# What does a GIN domain ask of a nanobody?

The target is a GIN domain-containing protein from Acinetobacter junii, or possibly a single domain of it. The site spans several strands and their adjoining loops, where glycines leave the backbone exposed among valines and polar side chains.

Target sequence: GYYLSMILFCMLAAGNINLSGRIKNVDAKLSGTGTINLKNLICDIATLKLSGVGTIKSHVIESVTAKVSGVGDIKIYGNPIERNVSKSGLGKIKFK

Starting nanobody, numbered sequentially along its chain: QVQLVESGGGLVQAGGSLRLSCTASGRTSSIDYSAWFRQAPGKEREFLATVAHYDDRTYYMDSVKGRFTISRDKGKNTVYLQMDSLKPEDTAVYYCTAIESGDDVYPYWGQGTQVTVSS

Here is the predicted structure of the unmutated complex.
């Protein structure tokens, strides 16, 4: 049967995205300004890149790769087991 | 509410310099970061540089690092972008933004100022 083989690619230049549900993989990039709110979208594996100005929120249960090279915060929910984080900008990567 | 007004744009020859200003009014104490973006005709708006109001730390994208300098004058609620060694590729409308950082980001935008770099 079908379950959650989908990959969400989310790129934001301006405004806000708010999504909910259950999916296997998330690839989210914020290169402009705004908020990518995936707190209510539970995923197994996420790649999160903030190179603009804003906030990325994601609920990740297995593995996350997160990079901040802009301004703002990446907030990671779900207590993922595997955590690969890097920071060269003016923001924080926070596990909730 | 925060209102932003950019100034200092204009026409300059390649290799020249310009200094842009962005003056904020209204509830300016809630601003956590200021930033500069630009948009050339037919292109997406591009993030350039930012300064944190807390400690004046800066971050620059590689495309402008070493040529552009962002700075603040707290007393005048003004953010500057010093642009040196200008190239025709820097021709764009330049926008400043002021960012409140809370649960969600809320950016305020100016109307922009035109910079034209001739060869």
């Amino acid at each position: 049967g079908y379950y959650l083989s989908m990959i969400l690619f989310c790129m934001l230049a301006a405004g806000n995205i708010n999504l909910s549900g259950r999916i296997k993989n998330v690839d989210a990039k914020l290169s402009g300004t705004g908020t990518i709110n995936l707190k209510n979208l539970i995923c197994d594996i996420a790649t999160l890149k903030l190179s603009g100005v804003g906030t990325i929120k994601s609920h990740v249960i297995e593995s996350v790769t997160a990079k901040v090279s802009g301004v703002g915060d990446i907030k990671i929910y779900g207590n993922p087991i595997e955590r690969n984080v890097s920071k060269s900008g003016l923001g924080k990567i926070k596990f909730k | 509410q925060v209102q932003l007004v950019e100034s200092g744009g204009g026409l300059v020859q390649a290799g020249g310099s310009l200094r842009l200003s962005c003056t904020a009014s209204g509830r300016t104490s809630s601003i956590d970061y200021s930033a500069w973006f630009r948009q050339a005709p037919g292109k997406e708006r591009e993030f350039l540089a930012t300064v944190a109001h807390y400690d004046d730390r800066t971050y620059y994208m590689d495309s402008v690092k070493g040529r552009f300098t962002i700075s603040r004058d707290k007393g005048k609620n003004t953010v500057y972008l010093q642009m040196d060694s200008l190239k025709p590729e820097d021709t764009a409308v330049y926008y400043c933004t002021a960012i409140e950082s809370g649960d969600d980001v809320y950016p305020y935008w100016g109307q922009g100022t035109q910079v034209t770099v001739s060869s």

Structures and binding changes here are computed, not measured, and reflect how a predictive model judges each variant's interface. Each step alters the incumbent, the best design so far. Target residues are always labelled as such; all others are the nanobody's.

## Around the three CDRs

Y33 in CDR1 rests on target V71 and L90, while Y59 in CDR2 hydrogen-bonds to the backbone of target S69 and covers target S88, G89 and L90. What follows from Y to H at position 33 together with Y to Q at position 59? Computed binding goes down, and the nanobody cannot be confidently placed. Lost aromatic surface may be the cause, but neither substitution is isolated.

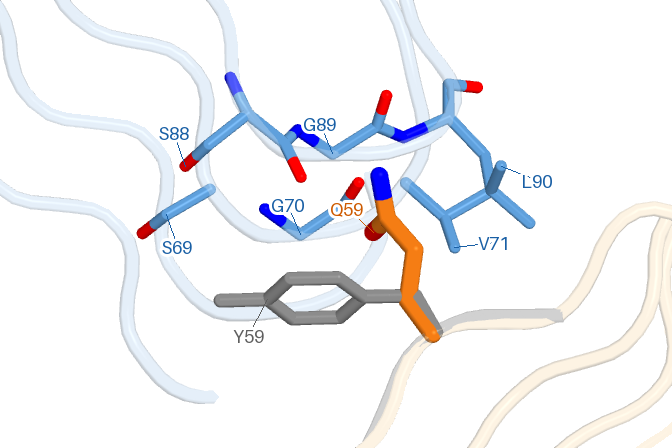
Y to Q at position 59, overlaid on the earlier pose near target S69 and L90, with the old side chain gray, the new one orange and target residues blue. Only one of the repeated predictions is pictured each time, with dashes for its possible hydrogen bonds; the text counts only contacts that most of the models share.

V105 in CDR3 lies against target G54. How does V to P at position 105 fare? Predicted affinity decreases, with no reliable binding geometry. Proline restricts the backbone and removes its amide hydrogen, which may unsettle this stretch.

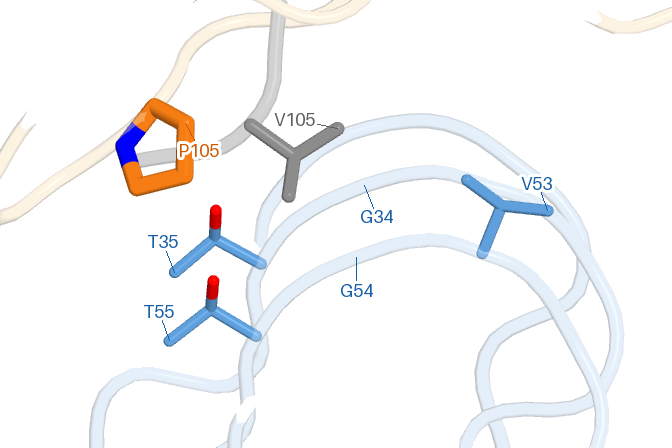
V to P at position 105, beside target V53, G54 and T55.

A35 in CDR1 has no consistent target contact, so what does A to H at position 35 do? It is predicted to impair binding, and the placement becomes uncertain. Contacts offer no explanation, though the ring may lack room.

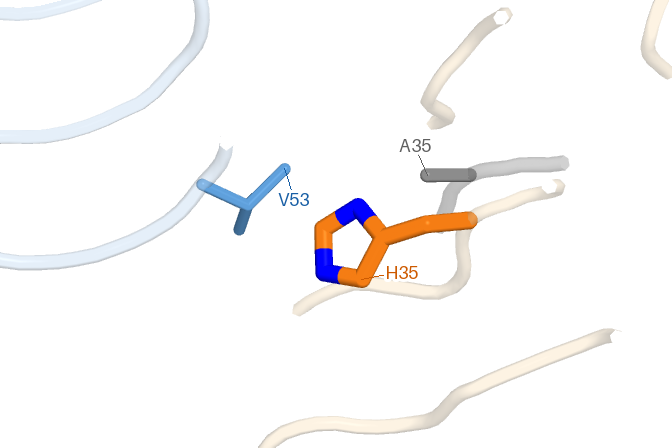
A to H at position 35, near target V53.

Neither D56 in CDR2 nor P107 in CDR3 steadily touches the target. What about D to G at position 56 with P to L at position 107? Computed binding is essentially unchanged, and the starting design remains the incumbent. L107 reaches target T33 and V53, while G56 finds no partner. The new packing may be worth little here, or the glycine may offset it.

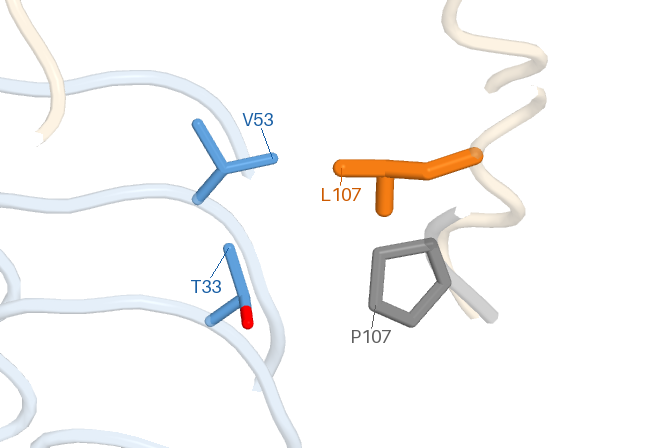
P to L at position 107, with target T33 and V53.

Return to V105, lying on target G54: how does V to M at position 105 compare? It comes out ahead in the prediction and becomes the incumbent. M105 spans target G54 and G72, and its backbone hydrogen-bonds to target T55; F47 also picks up target G52. A long, flexible side chain probably suits the flat surface that glycines leave open.

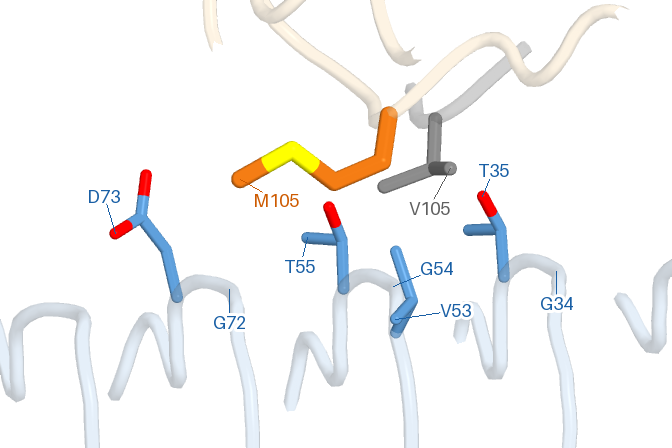
V to M at position 105, with target G54, T55 and G72.

Y59 now covers target S69, G70, S88 and G89, keeping its hydrogen bond, and P107 grazes target T33. What comes of Y to L at position 59 with P to L at position 107? Predicted affinity increases, and both substitutions are kept. L59 gives up the hydrogen bond and meets target G70, G89 and L90, while L107 settles on target T33 and V53. Improved nonpolar packing is plausible, but neither leucine can take sole credit.

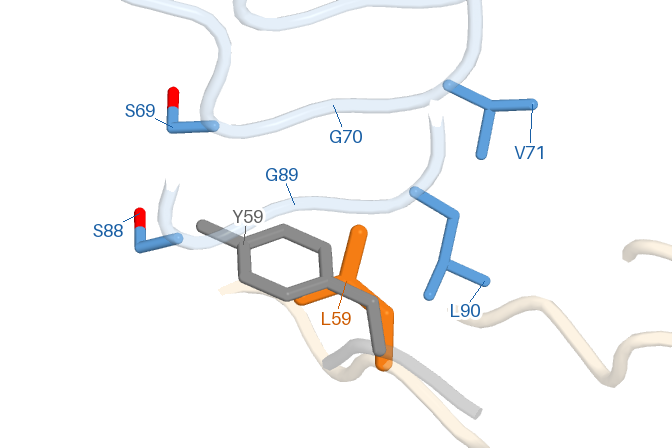
Y to L at position 59, among target G70, G89 and L90.

With L59 on target G70, G89 and L90, and I99 of CDR3 on target V53, what do L to F at position 59 and I to M at position 99 bring? Computed binding drops sharply. F59 trades target G70 for target S69, and M99 still touches target V53. Such modest shifts do not explain the loss, though either side chain may fit less well.

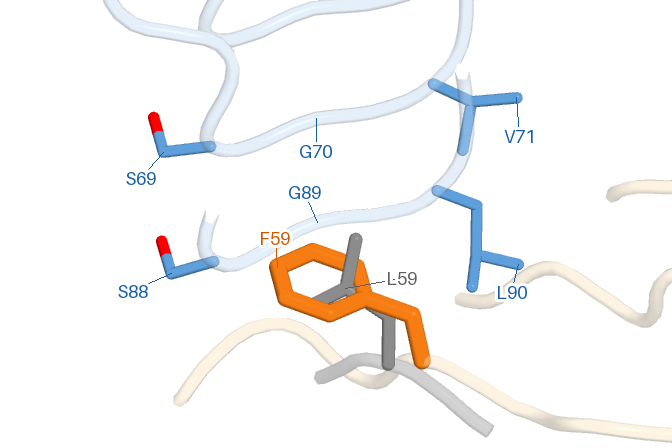
L to F at position 59, near target S69, G70 and L90.

## CDR3 across the strands

S101 has no steady partner on the target. What happens with S to R at position 101? The variant is a better predicted binder and takes over as incumbent. R101 forms a salt bridge with target D73 and leans on target K92, while D104 gains contact with target T35. The charge pairing seems to outweigh repulsion from nearby target K92 and K94.

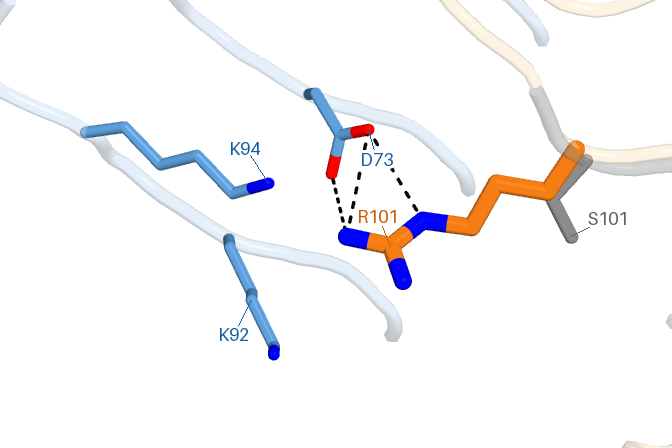
S to R at position 101, with target D73, K92 and K94.

Next door, G102 only brushes target D73 and K75. Where does G to T at position 102 lead? Computed binding goes down. T102 makes no lasting contact, and F47 loses touch with target V71. The loop may need a backbone shape that comes more easily to glycine.

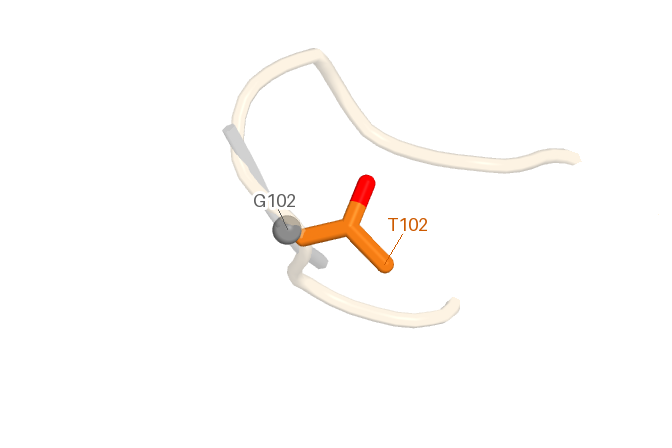
G to T at position 102, with no target residue close enough to draw.

L107 sits on target T33 and V53. What is the effect of L to Q at position 107? Predicted affinity decreases steeply. Q107 merely skims target T33, V53 and G54. R101 loses target D73 and K92, and D103 loses a salt bridge to target K57, suggesting that leucine's nonpolar packing helps position much of CDR3.

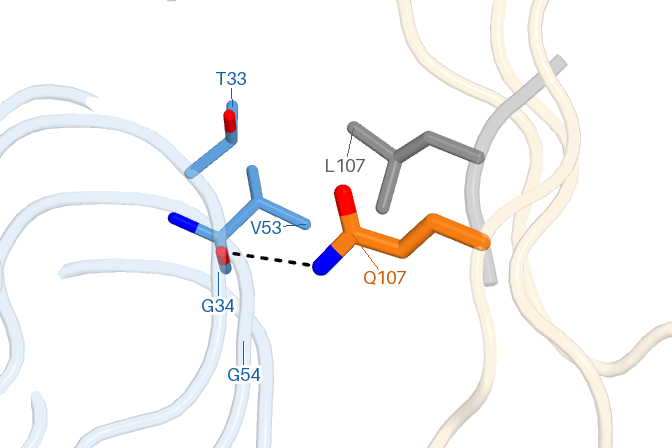
L to Q at position 107, by target T33, V53 and G54.

R101 pairs with target D73, close to target K92 and K94. How does R to Y at position 101 turn out? It falls far behind in the prediction. Y101 touches target G72 and hydrogen-bonds to target D73. M105 gains target V53, but I99 loses it, and D104 leaves target T35. A neutral hydrogen bond is apparently no replacement for this salt bridge.

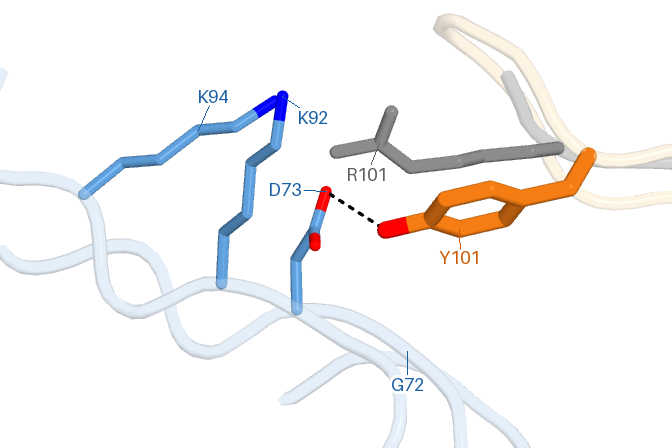
R to Y at position 101, beside target G72 and D73.

## The L90 loop of the target and the CDR3 contacts

In CDR2, A52 grazes target L90, and R57 lies on that leucine, near the like charge of target K87. What do A to P at position 52 and R to L at position 57 yield? The result is a much poorer predicted binder. Both new residues contact target L90 and E44 reaches target A13, but R101 slips off target K92 and D104 off target T35. Either substitution may shift how the nanobody sits.

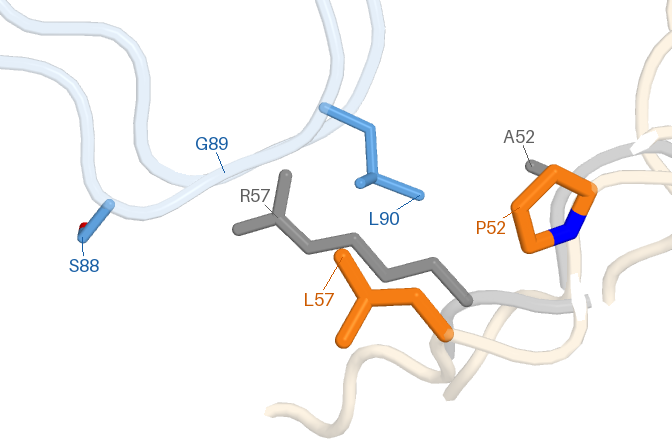
R to L at position 57 and A to P at position 52, with target S88, G89 and L90.

D104 touches target T35 and forms a salt bridge with target K57. What does D to N at position 104 change? Predicted affinity holds about level, and the incumbent stays. N104 hydrogen-bonds to target K57, so a polar partner seems sufficient here, even without charge.

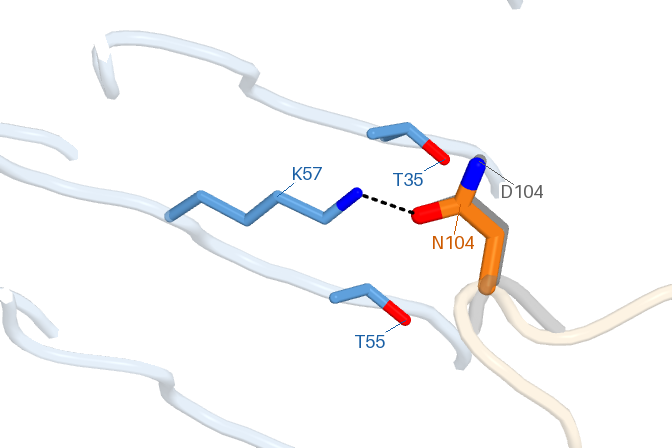
D to N at position 104, near target T35, T55 and K57.

Consider L107 again, on target T33 and V53: what about L to F at position 107? It is predicted to impair binding. F107 touches the same residues, so the contacts give no reason; perhaps a flat ring fits less snugly than branched leucine.

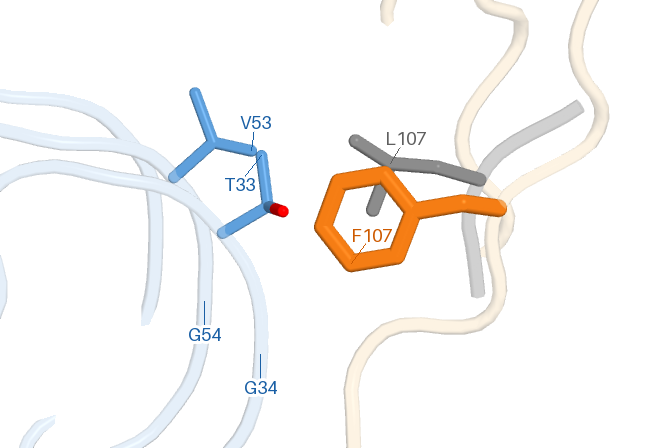
L to F at position 107, with target T33 and V53.

D103 makes salt bridges with target K57 and K75, and its backbone hydrogen-bonds to the latter. How does D to L at position 103 do? It comes out behind in the prediction. The backbone bond survives, but the salt bridges vanish and D104 loses target T35. Negative charge probably matters between these lysines.

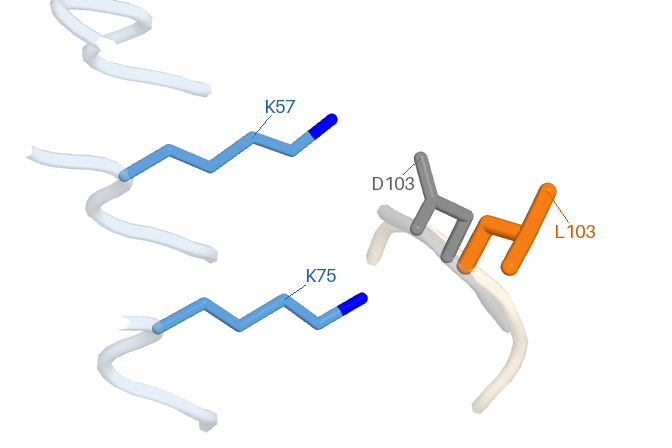
D to L at position 103, with target K57 and K75.

A52 lightly touches target L90, and L107 covers target T33 and V53. What results from A to M at position 52 plus L to R at position 107? Computed binding plunges, leaving no trustworthy placement. A charge on the nonpolar patch would fit the glutamine result, but added bulk at position 52 could also be responsible.

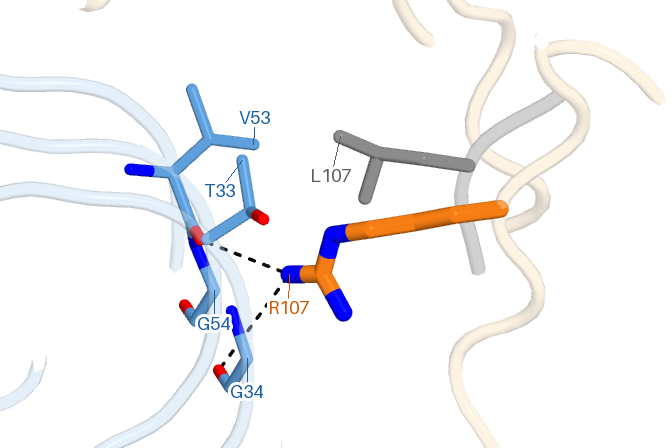
L to R at position 107, near target T33 and V53.

## CDR1 and the bend of CDR3

Y33 lies across target V71 and L90. What happens with Y to V at position 33? Predicted affinity decreases greatly. V33 keeps only target V71, F47 loses that valine, and L59 loses target L90. Meanwhile E44 meets target A13, and R101's charge moves away from target K92. The tyrosine probably supports a whole cluster of contacts that a short side chain cannot.

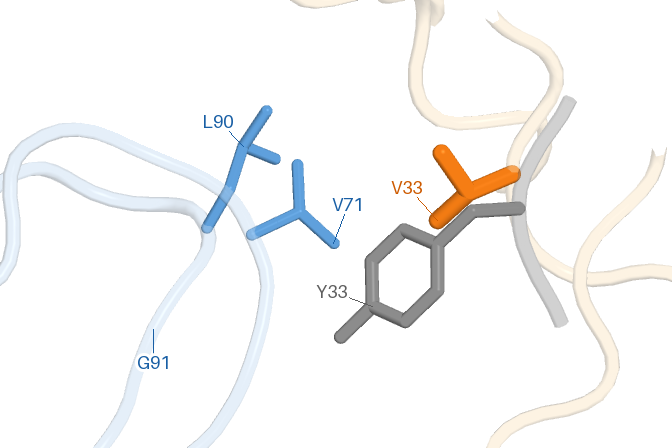
Y to V at position 33, by target V71, L90 and G91.

G102 passes lightly by target D73 and K75. How does G to Y at position 102 fare? It gives a poorer predicted binder. Y102 finds no steady partner, while R101 loses its packing against target K92 and D104 against target T35. As with threonine, a side chain here seems to disturb the loop.

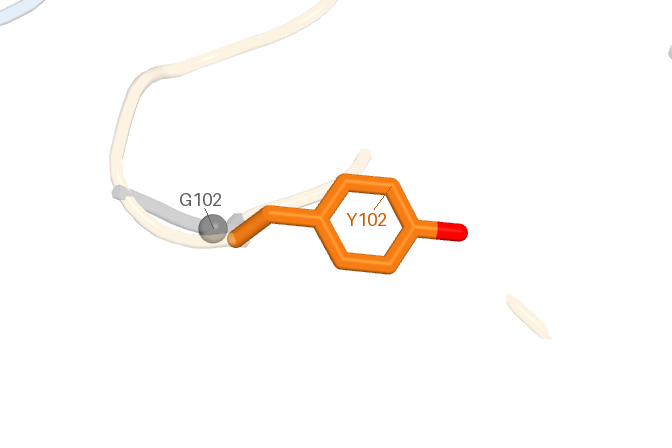
G to Y at position 102, with no target residue within drawing range.

## The interface as a whole

The best design carries Y to L at position 59, S to R at position 101, V to M at position 105 and P to L at position 107. Its predicted binding is far better than that of the start, and its interface is modelled with moderate confidence.

Final nanobody: QVQLVESGGGLVQAGGSLRLSCTASGRTSSIDYSAWFRQAPGKEREFLATVAHYDDRTLYMDSVKGRFTISRDKGKNTVYLQMDSLKPEDTAVYYCTAIERGDDMYLYWGQGTQVTVSS

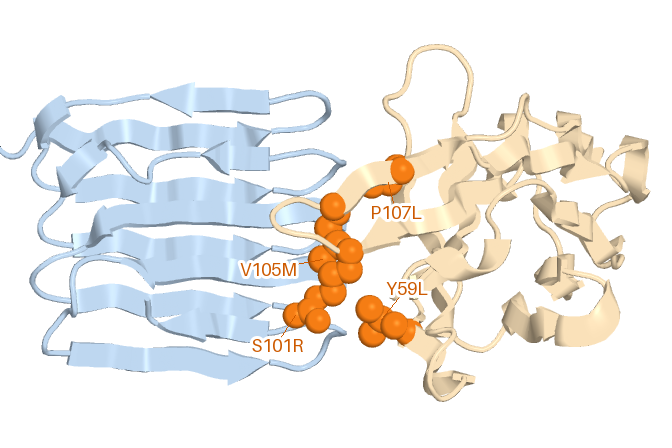
The final complex, with the target pale blue, the nanobody pale orange and side chains that differ from the start as orange spheres.

So what does this target want? The predictions favor broad nonpolar coverage. Y33, F47, T50, R57 and L59 gather around target V71 and L90, with tyrosine much preferred to valine at position 33. F37, I99, L107 and W109 cover target T33 and V53, and flexible M105 lies over target G54 and G72.

Beside that surface, the predictions favor matched charges: arginine at 101 for target D73, and aspartate at 103 for target K57 and K75. Position 104 accepts either aspartate or asparagine.

They argue against replacing G102, putting proline at 105, using glutamine or phenylalanine at 107, or removing the charge at 101 or 103. Histidine at 35 is also disfavored. Substitutions at 52, 57 and 99 deserve caution, although their predicted losses come only in pairs, so their individual effects remain unknown.